Researcher: Which surface does the binder cover on this target, the polymerase beta nucleotidyltransferase domain-containing protein from Bacteroidales? Here are the sequences, the first possibly just one domain of that protein.

Target: MNSILWDKYGLSVANGKRITDILSQFAEVREAILFGSRAKGNYKPGSDVDLAVKGPISKDVLSALLTAFEDSILPYFFDVVIYEHITNKALKEHIDRVGISIYKPFITFS

Starting binder: SEEEEIRQLAEYLEEHPDAFFDMLLRLVERFRNAGPKMRRIRGRRIERFLRRLSKLVEERGGELWEEVAERAERARAVFEAAKAQ

Computed backbone of the complex, before any changes:
């Protein structure tokens, strides 16, 4: 489950874990999908980290999540959208086609 | 912890120093263009990066870290000028 090949998306393992640790602070986030240039593989080292988050996420929760990324020492800009709120069909189709699930805490294998 | 954050920043700078400073200068530009709430938030993030850079270069020597120190000093100057505007 934590077998994400972070380096494939231009992220270190340590920074990838910090991203998922931040996401884990918010129970409303049921899944996070990496999209954009990092998911497509045509990123540069400084490319944004584009995330679509799934779940019963309010605007207040989204604001708190963005603040948490801002309070970290992650050296990236984060663009975060709530998947269920996307009205742009081309964006939603892009995410569905190329998106990489990087965080889904409720998949349990015991 | 602050020590783990500094270590992770050092690892990034060892691989991608140009990308880091490009990001930091972009963040200063976003700070300059922000309204009051976002200006405060972005200013705090910039200050945190600059303080971590300062501690990092105090603990490290060599050609890379001397260059990082020089670039960090320049980034600080750009940020202080932006704060005055």
């Amino acid at each position: 489950m934590n077998s994400i090949l972070w380096d494939k998306y231009g992220l270190s393992v340590a920074n990838g874990k910090r991203i998922t640790d931040i996401l884990s602070q918010f129970a409303e986030v049921r899944e996070a999908i990496l999209f954009g240039s990092r998911a497509k593989g045509n990123y540069k080292p400084g490319s944004d980290v584009d995330l679509a988050v799934k779940g019963p996420i309010s605007k207040d929760v989204l604001s708190a999540l963005l603040t948490a990324f801002e309070d970290s020492i992650l050296p990236y800009f984060f663009d975060v959208v709530i998947y269920e709120h996307i009205t742009n069909k081309a964006l939603k189709e892009h995410i569905d086609r190329v998106g990489i699930s990087i965080y889904k805490p409720f998949i349990t294998f015991s | 912890s602050e020590e783990e954050e500094i270590r992770q920043l050092a690892e990034y700078l060892e691989e991608h120093p140009d990308a880091f400073f490009d990001m930091l200068l972009r963040l200063v530009e976003r700070f300059r263009n922000a309204g009051p709430k976002m200006r405060r938030i972005r200013g705090r993030r910039i200050e945190r990066f600059l303080r971590r850079l300062s501690k990092l270069v105090e603990e490290r020597g060599g050609e890379l870290w001397e260059e990082v120190a020089e670039r960090a000093e320049r980034a600080r100057a750009v940020f202080e000028a932006a704060k005055a505007q």

Modeller: It covers a target stretch that leaves a helix at the acidic E70 and D71, runs through a largely hydrophobic loop from S72 to Y76, and enters a strand at F77. Alongside lie a loop carrying P45 and D48 and a helix carrying A14 and R18. The binder meets this surface with its first three helices. Every structure and every verdict on binding here is a computed prediction, not a measurement.

Researcher: With the starting design as the current lead, the first step is A19G. The binder's A19, in helix 2, rests against the target's P45. What happens without its methyl group?

Modeller: The design ranks far worse, and no reliable bound arrangement emerges. Glycine removes a small hydrophobic contact and makes a helix more flexible, so the cause could be lost packing, a less stable helix 2, or both.

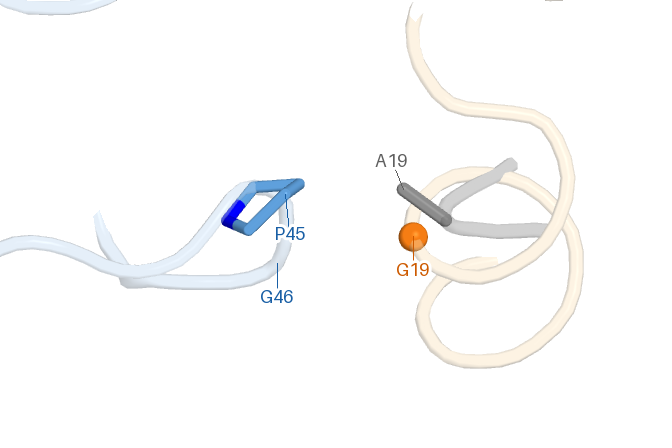
A19G is shown near the target's P45 and G46, with the old side chain in gray, the new one in orange and target residues in blue. Throughout, dashed lines are the polar contacts of just the one model drawn; some don't hold up in repeat predictions, and the text doesn't count them.

Researcher: What about R48F? The binder's R48, in helix 3, hydrogen-bonds to the backbone of the target's D71.

Modeller: It ranks about level, so the current lead stays. The phenylalanine lies against the target's I73, while the binder's R30 gains a salt bridge to E70 and its I41 reaches D71. Hydrophobic contact plausibly makes up for the lost hydrogen bond.

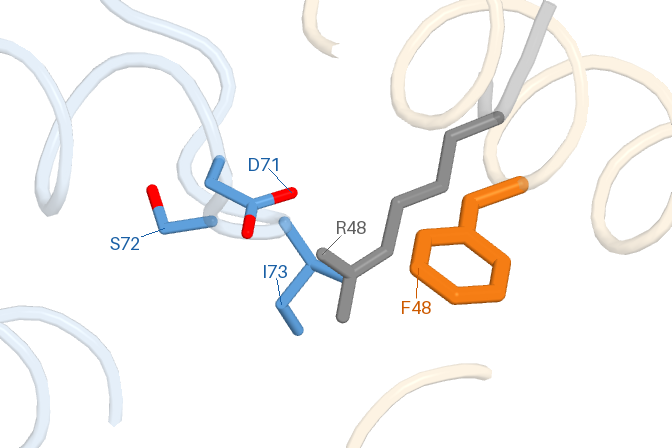
R48F is shown with the target's D71, S72 and I73.

Researcher: Next is R45H, also in helix 3. The binder's R45 lies against the target's E70, forms a salt bridge with it, and hydrogen-bonds to the backbone of L74 and Y76.

Modeller: That one ranks far worse, with no dependable placement on the target. Histidine is shorter, stiffer and mostly uncharged, so it probably cannot deliver a positive hydrogen-bond donor to the loop's backbone oxygens.

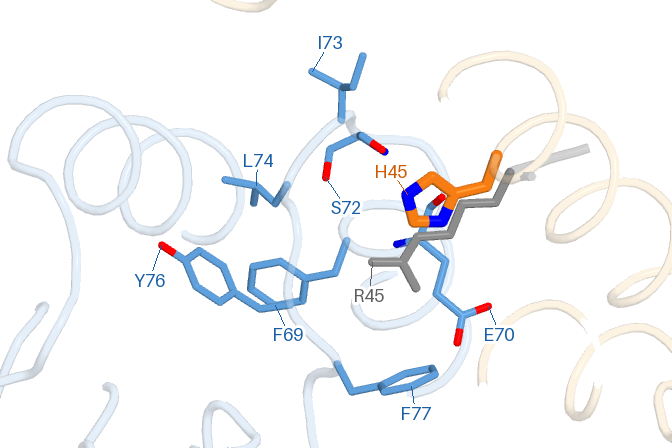
R45H is shown among target residues including E70, L74 and Y76.

Researcher: And R48H, replacing the binder arginine that bonds to the target's D71 backbone?

Modeller: It ranks worse. The histidine keeps no consistent contact with the target. It seems to offer neither arginine's reach nor phenylalanine's hydrophobic face, leaving the lost bond uncompensated.

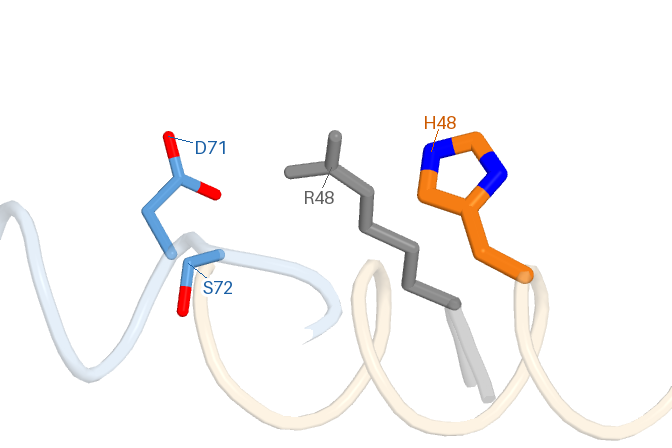
R48H is shown beside the target's D71 and S72.

Researcher: How does R30M fare? The binder's R30, in helix 2, leans on the target's F77.

Modeller: The ranking hardly moves, and the change is not kept. Methionine leans on F77 too, which suggests that a long side chain against the ring is enough here, charged or not.

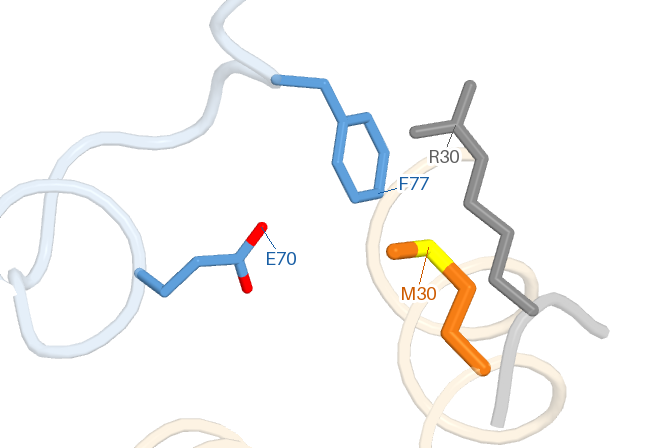
R30M is shown with the target's E70 and F77.

Researcher: Then comes Y12V+F49V. The binder's Y12, in helix 1, covers the target's P75 and Y76, and its F49, in helix 3, touches I73.

Modeller: Together they rank far worse, and the complex has no trustworthy predicted arrangement. Valine is much smaller than either ring and less suited to helices, so the hydrophobic loop probably loses its cover. The blame cannot be divided between the changes.

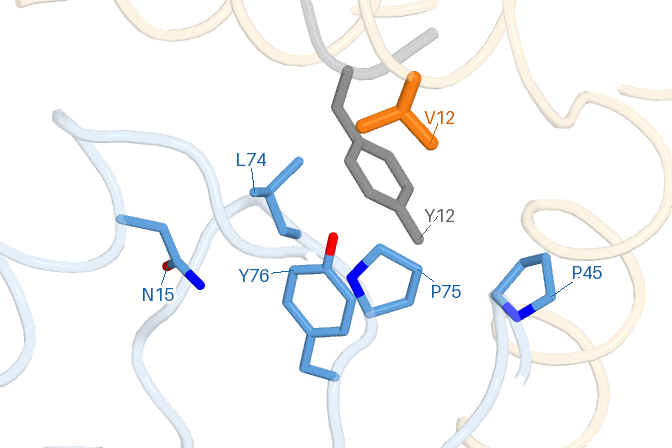
Y12V is shown near target residues including P75 and Y76.

Researcher: What does F49W do on its own, putting a larger ring where the binder's phenylalanine meets the target's I73?

Modeller: The result ranks worse. Tryptophan spreads over the target's I73, L74 and P75, but the binder's I41 loses its contact with E70. The bulkier ring may push helix 3 out of its best position, so touching more residues need not mean a better fit.

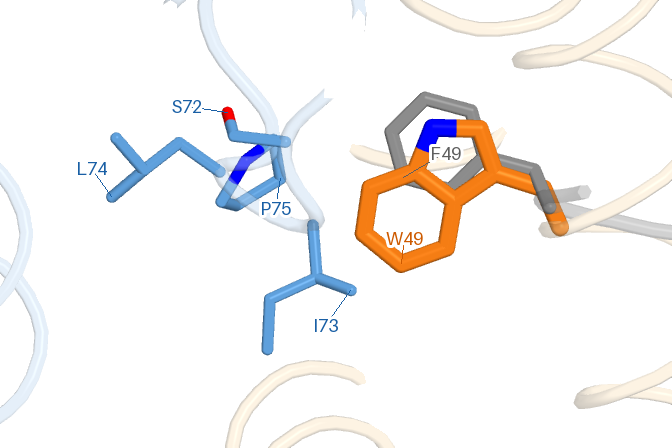
F49W is shown against the target's S72, I73, L74 and P75.

Researcher: Now R45K, at the binder arginine that pairs with the target's E70 and bonds to the L74 and Y76 backbone.

Modeller: This ranks far better and becomes the current lead. Lysine gives up the salt bridge and hydrogen-bonds to the backbone of the target's F69, S72 and L74. Its compact charged tip probably fits among the oxygens where the helix turns into the loop, a spot that arginine's broad end fits less well and histidine may not reach. Elsewhere, the binder's Y12 loses Y76, R30 pairs with E70 and I41 touches D71, though those gains also accompanied R48F without lifting it.

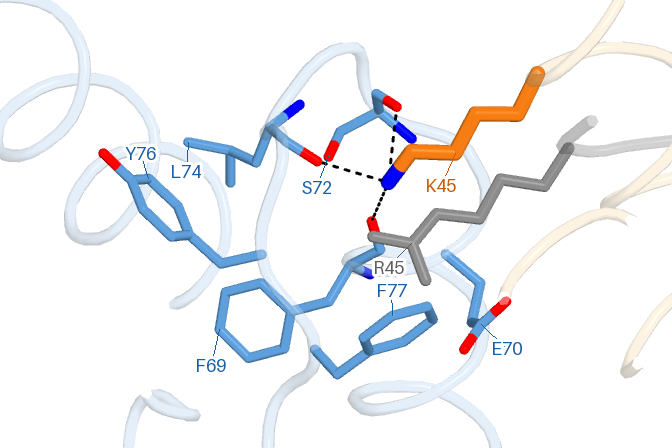
R45K is shown with target residues including F69, E70, S72 and L74.

Researcher: With K45 in place, the next step is R26E. The binder's R26, in helix 2, forms a salt bridge with the target's D48 and lies on F77.

Modeller: It ranks far worse, and the binder finds no convincing position. Glutamate would set a negative charge opposite D48, likely turning attraction into repulsion, and it has less length to lay across F77.

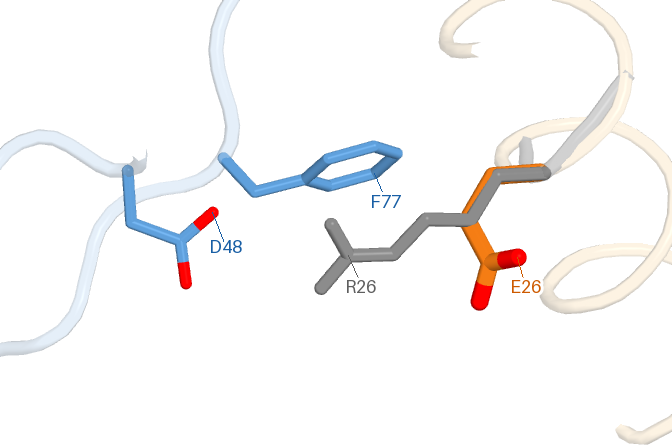
R26E, laid onto the earlier design's pose, is shown with the target's D48 and F77.

Researcher: What of R42Q? In the current lead, the binder's R42, in helix 3, has a salt bridge to the target's E70.

Modeller: It ranks much the same, so arginine stays. Glutamine still rests against E70 without the charge pairing. That bridge appears dispensable, perhaps because other positive binder residues lie close by.

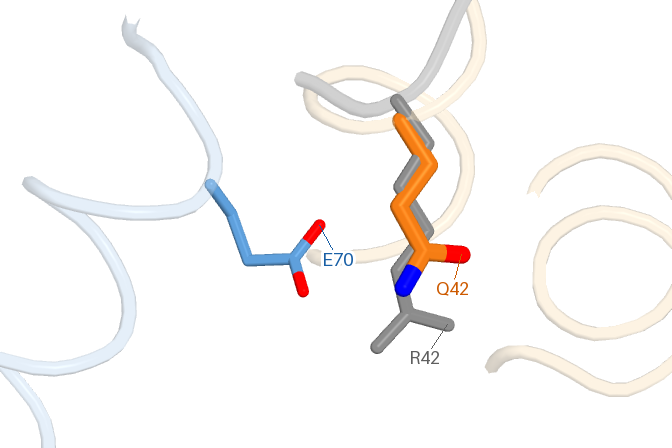
R42Q is shown next to the target's E70.

Researcher: Next, F49Y+L53M, both in helix 3. The binder's F49 now touches the target's I73 and P75, while L53 has no lasting target contact.

Modeller: The pair ranks better and is carried forward. Y49 hydrogen-bonds to the backbone of the target's I73 and L74, M53 stays off the interface, and the binder's K45 loses its bond to F69. Tyrosine may suit this spot by adding a hydroxyl without tryptophan's bulk. However, M53 could help through the binder's own packing, and neither change is tested alone.

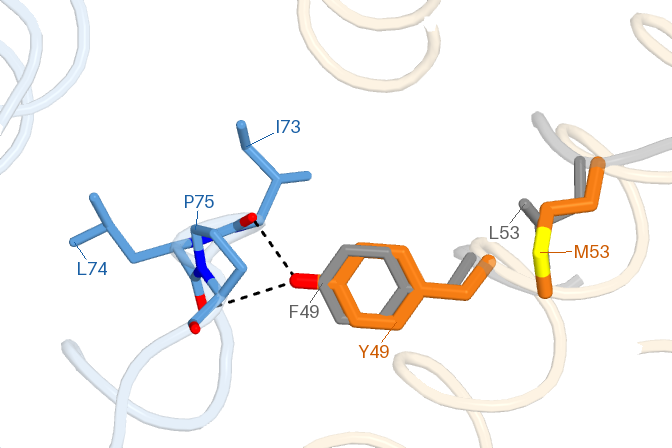
F49Y+L53M is shown with the target's I73, L74 and P75.

Researcher: How about H16M? The binder's H16 sits in the loop between helices 1 and 2, against the target's P45.

Modeller: That ranks worse and is dropped. Methionine still touches P45, the binder's R48 picks up a bond to the D71 backbone, and K45 loses its packing against I73. These small shifts do not clearly explain the decline.

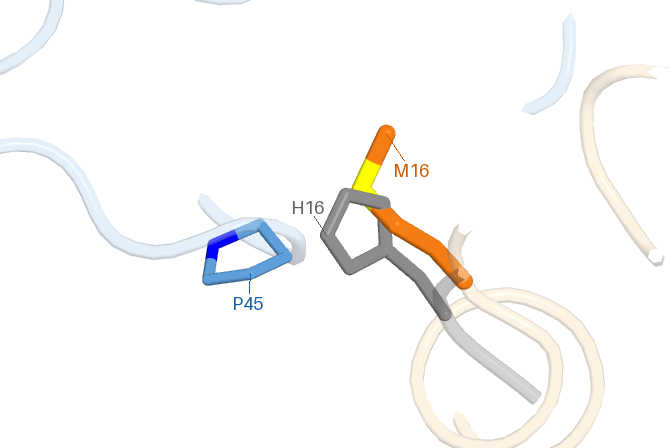
H16M is shown beside the target's P45.

Researcher: And M23F? The binder's M23, in helix 2, lies on the target's P75 and F77.

Modeller: It ranks better, giving a new current lead. Phenylalanine keeps those contacts and adds the target's Y76, while the binder's F20 regains contact with P75. A rigid, flat ring probably matches this patch of proline and aromatic rings more closely than flexible methionine does.

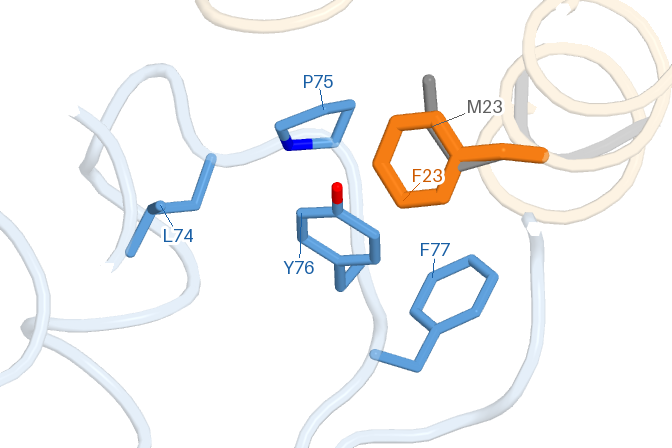
M23F is shown with the target's L74, P75, Y76 and F77.

Researcher: What happens with A75V, in the binder's helix 4, where the alanine has no regular contact with the target?

Modeller: The ranking is essentially unchanged, and alanine stays. Valine is also away from the target, and the binder seems to tolerate the extra bulk.

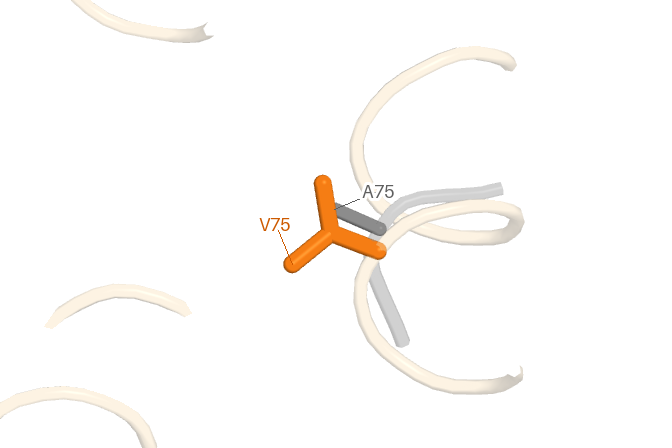
A75V is shown with no target residue close enough to be drawn.

Researcher: Then P17A. The binder's P17 begins helix 2 and makes no sustained target contact.

Modeller: This one ranks on a par with the current lead and is not adopted. Alanine does not engage the target either, and proline's rigidity appears unnecessary for positioning the helix.

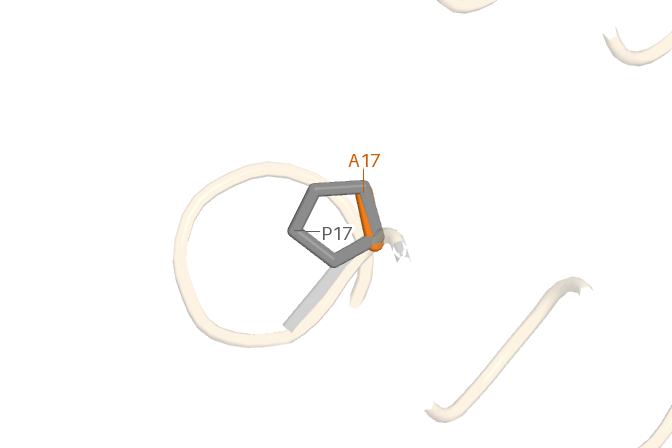
P17A is shown, with no target residue near enough to appear.

Researcher: What about F23N+K45H? The binder's F23 covers the target's P75, Y76 and F77, and its K45 now bonds to the backbone of E70, S72 and L74.

Modeller: The combination ranks far worse, without a credible bound arrangement. Asparagine would put a small polar group on a hydrophobic patch, and histidine would remove lysine's charged tip. Histidine at 45 was already very damaging alone in the starting design, so this says little about F23N itself.

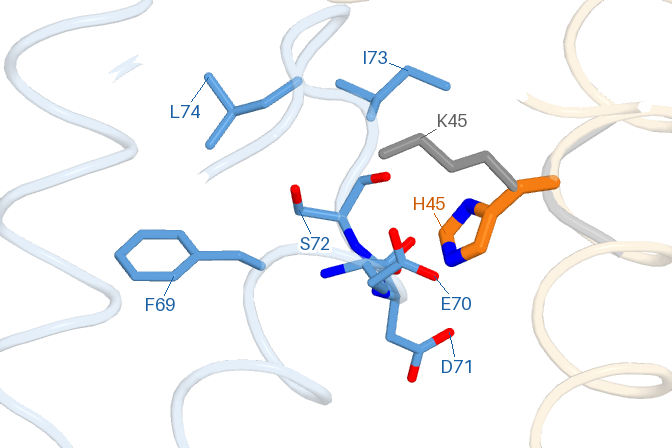
K45H, laid onto the earlier design's pose, is shown with target residues including E70, S72 and L74.

Researcher: Now R42Y+K45R. The binder's R42 touches and pairs with the target's E70, and K45 holds those same backbone bonds.

Modeller: It ranks far worse, so the current lead stands. Y42 touches E70 without a salt bridge. R45 bonds to the backbone of E70, S72 and L74, and also packs and pairs with E70, so the contacts alone do not explain the fall. The earlier advantage of lysine points toward position 45, as does the tolerance of glutamine at 42, but tyrosine could carry its own cost.

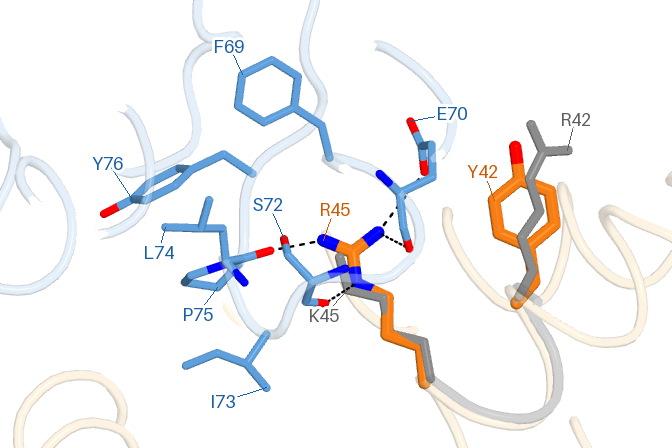
R42Y+K45R is shown with target residues including E70, S72 and L74.

Researcher: Which design comes out best overall?

Modeller: The one carrying M23F+R45K+F49Y+L53M. It ranks far better than the start, and its interface is predicted with confidence.

Final binder: SEEEEIRQLAEYLEEHPDAFFDFLLRLVERFRNAGPKMRRIRGRKIERYLRRMSKLVEERGGELWEEVAERAERARAVFEAAKAQ

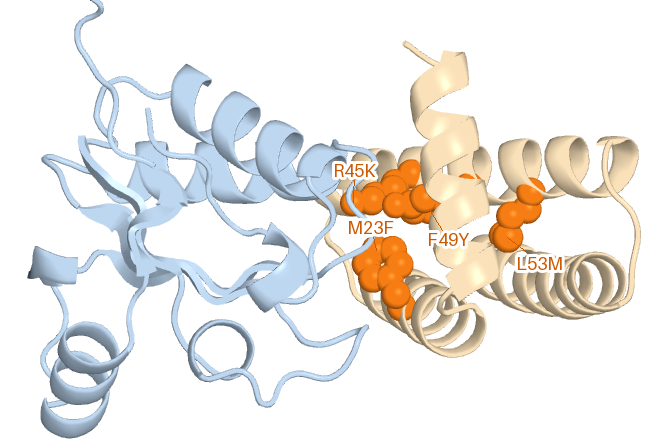
The whole final complex is shown with the target in pale blue, the binder in pale orange and the side chains that differ from the start as orange spheres.

Researcher: So what does this target want from a binder?

Modeller: The predictions favor lysine at binder position 45, bonding to the target's backbone around E70, S72 and L74. They favor phenylalanine at 23 over the target's P75, Y76 and F77, and arginine at 26 facing D48. Tyrosine at 49 bonds to the I73 and L74 backbone, though its benefit is seen only together with M53. Around these, the favored design keeps the binder's Y12 on P75 and its H16 and A19 on P45.

There appears to be room for methionine at binder position 30, glutamine at 42 and phenylalanine at 48, and for modest changes at 17 and 75. The predictions argue against histidine or arginine at 45, an acid at 26, glycine at 19, methionine at 16, histidine at 48, tryptophan at 49, and shrinking the rings at 12 and 49 together. Overall, they favor well-fitted rings on the target's hydrophobic loop and well-placed hydrogen-bond donors along its exposed backbone.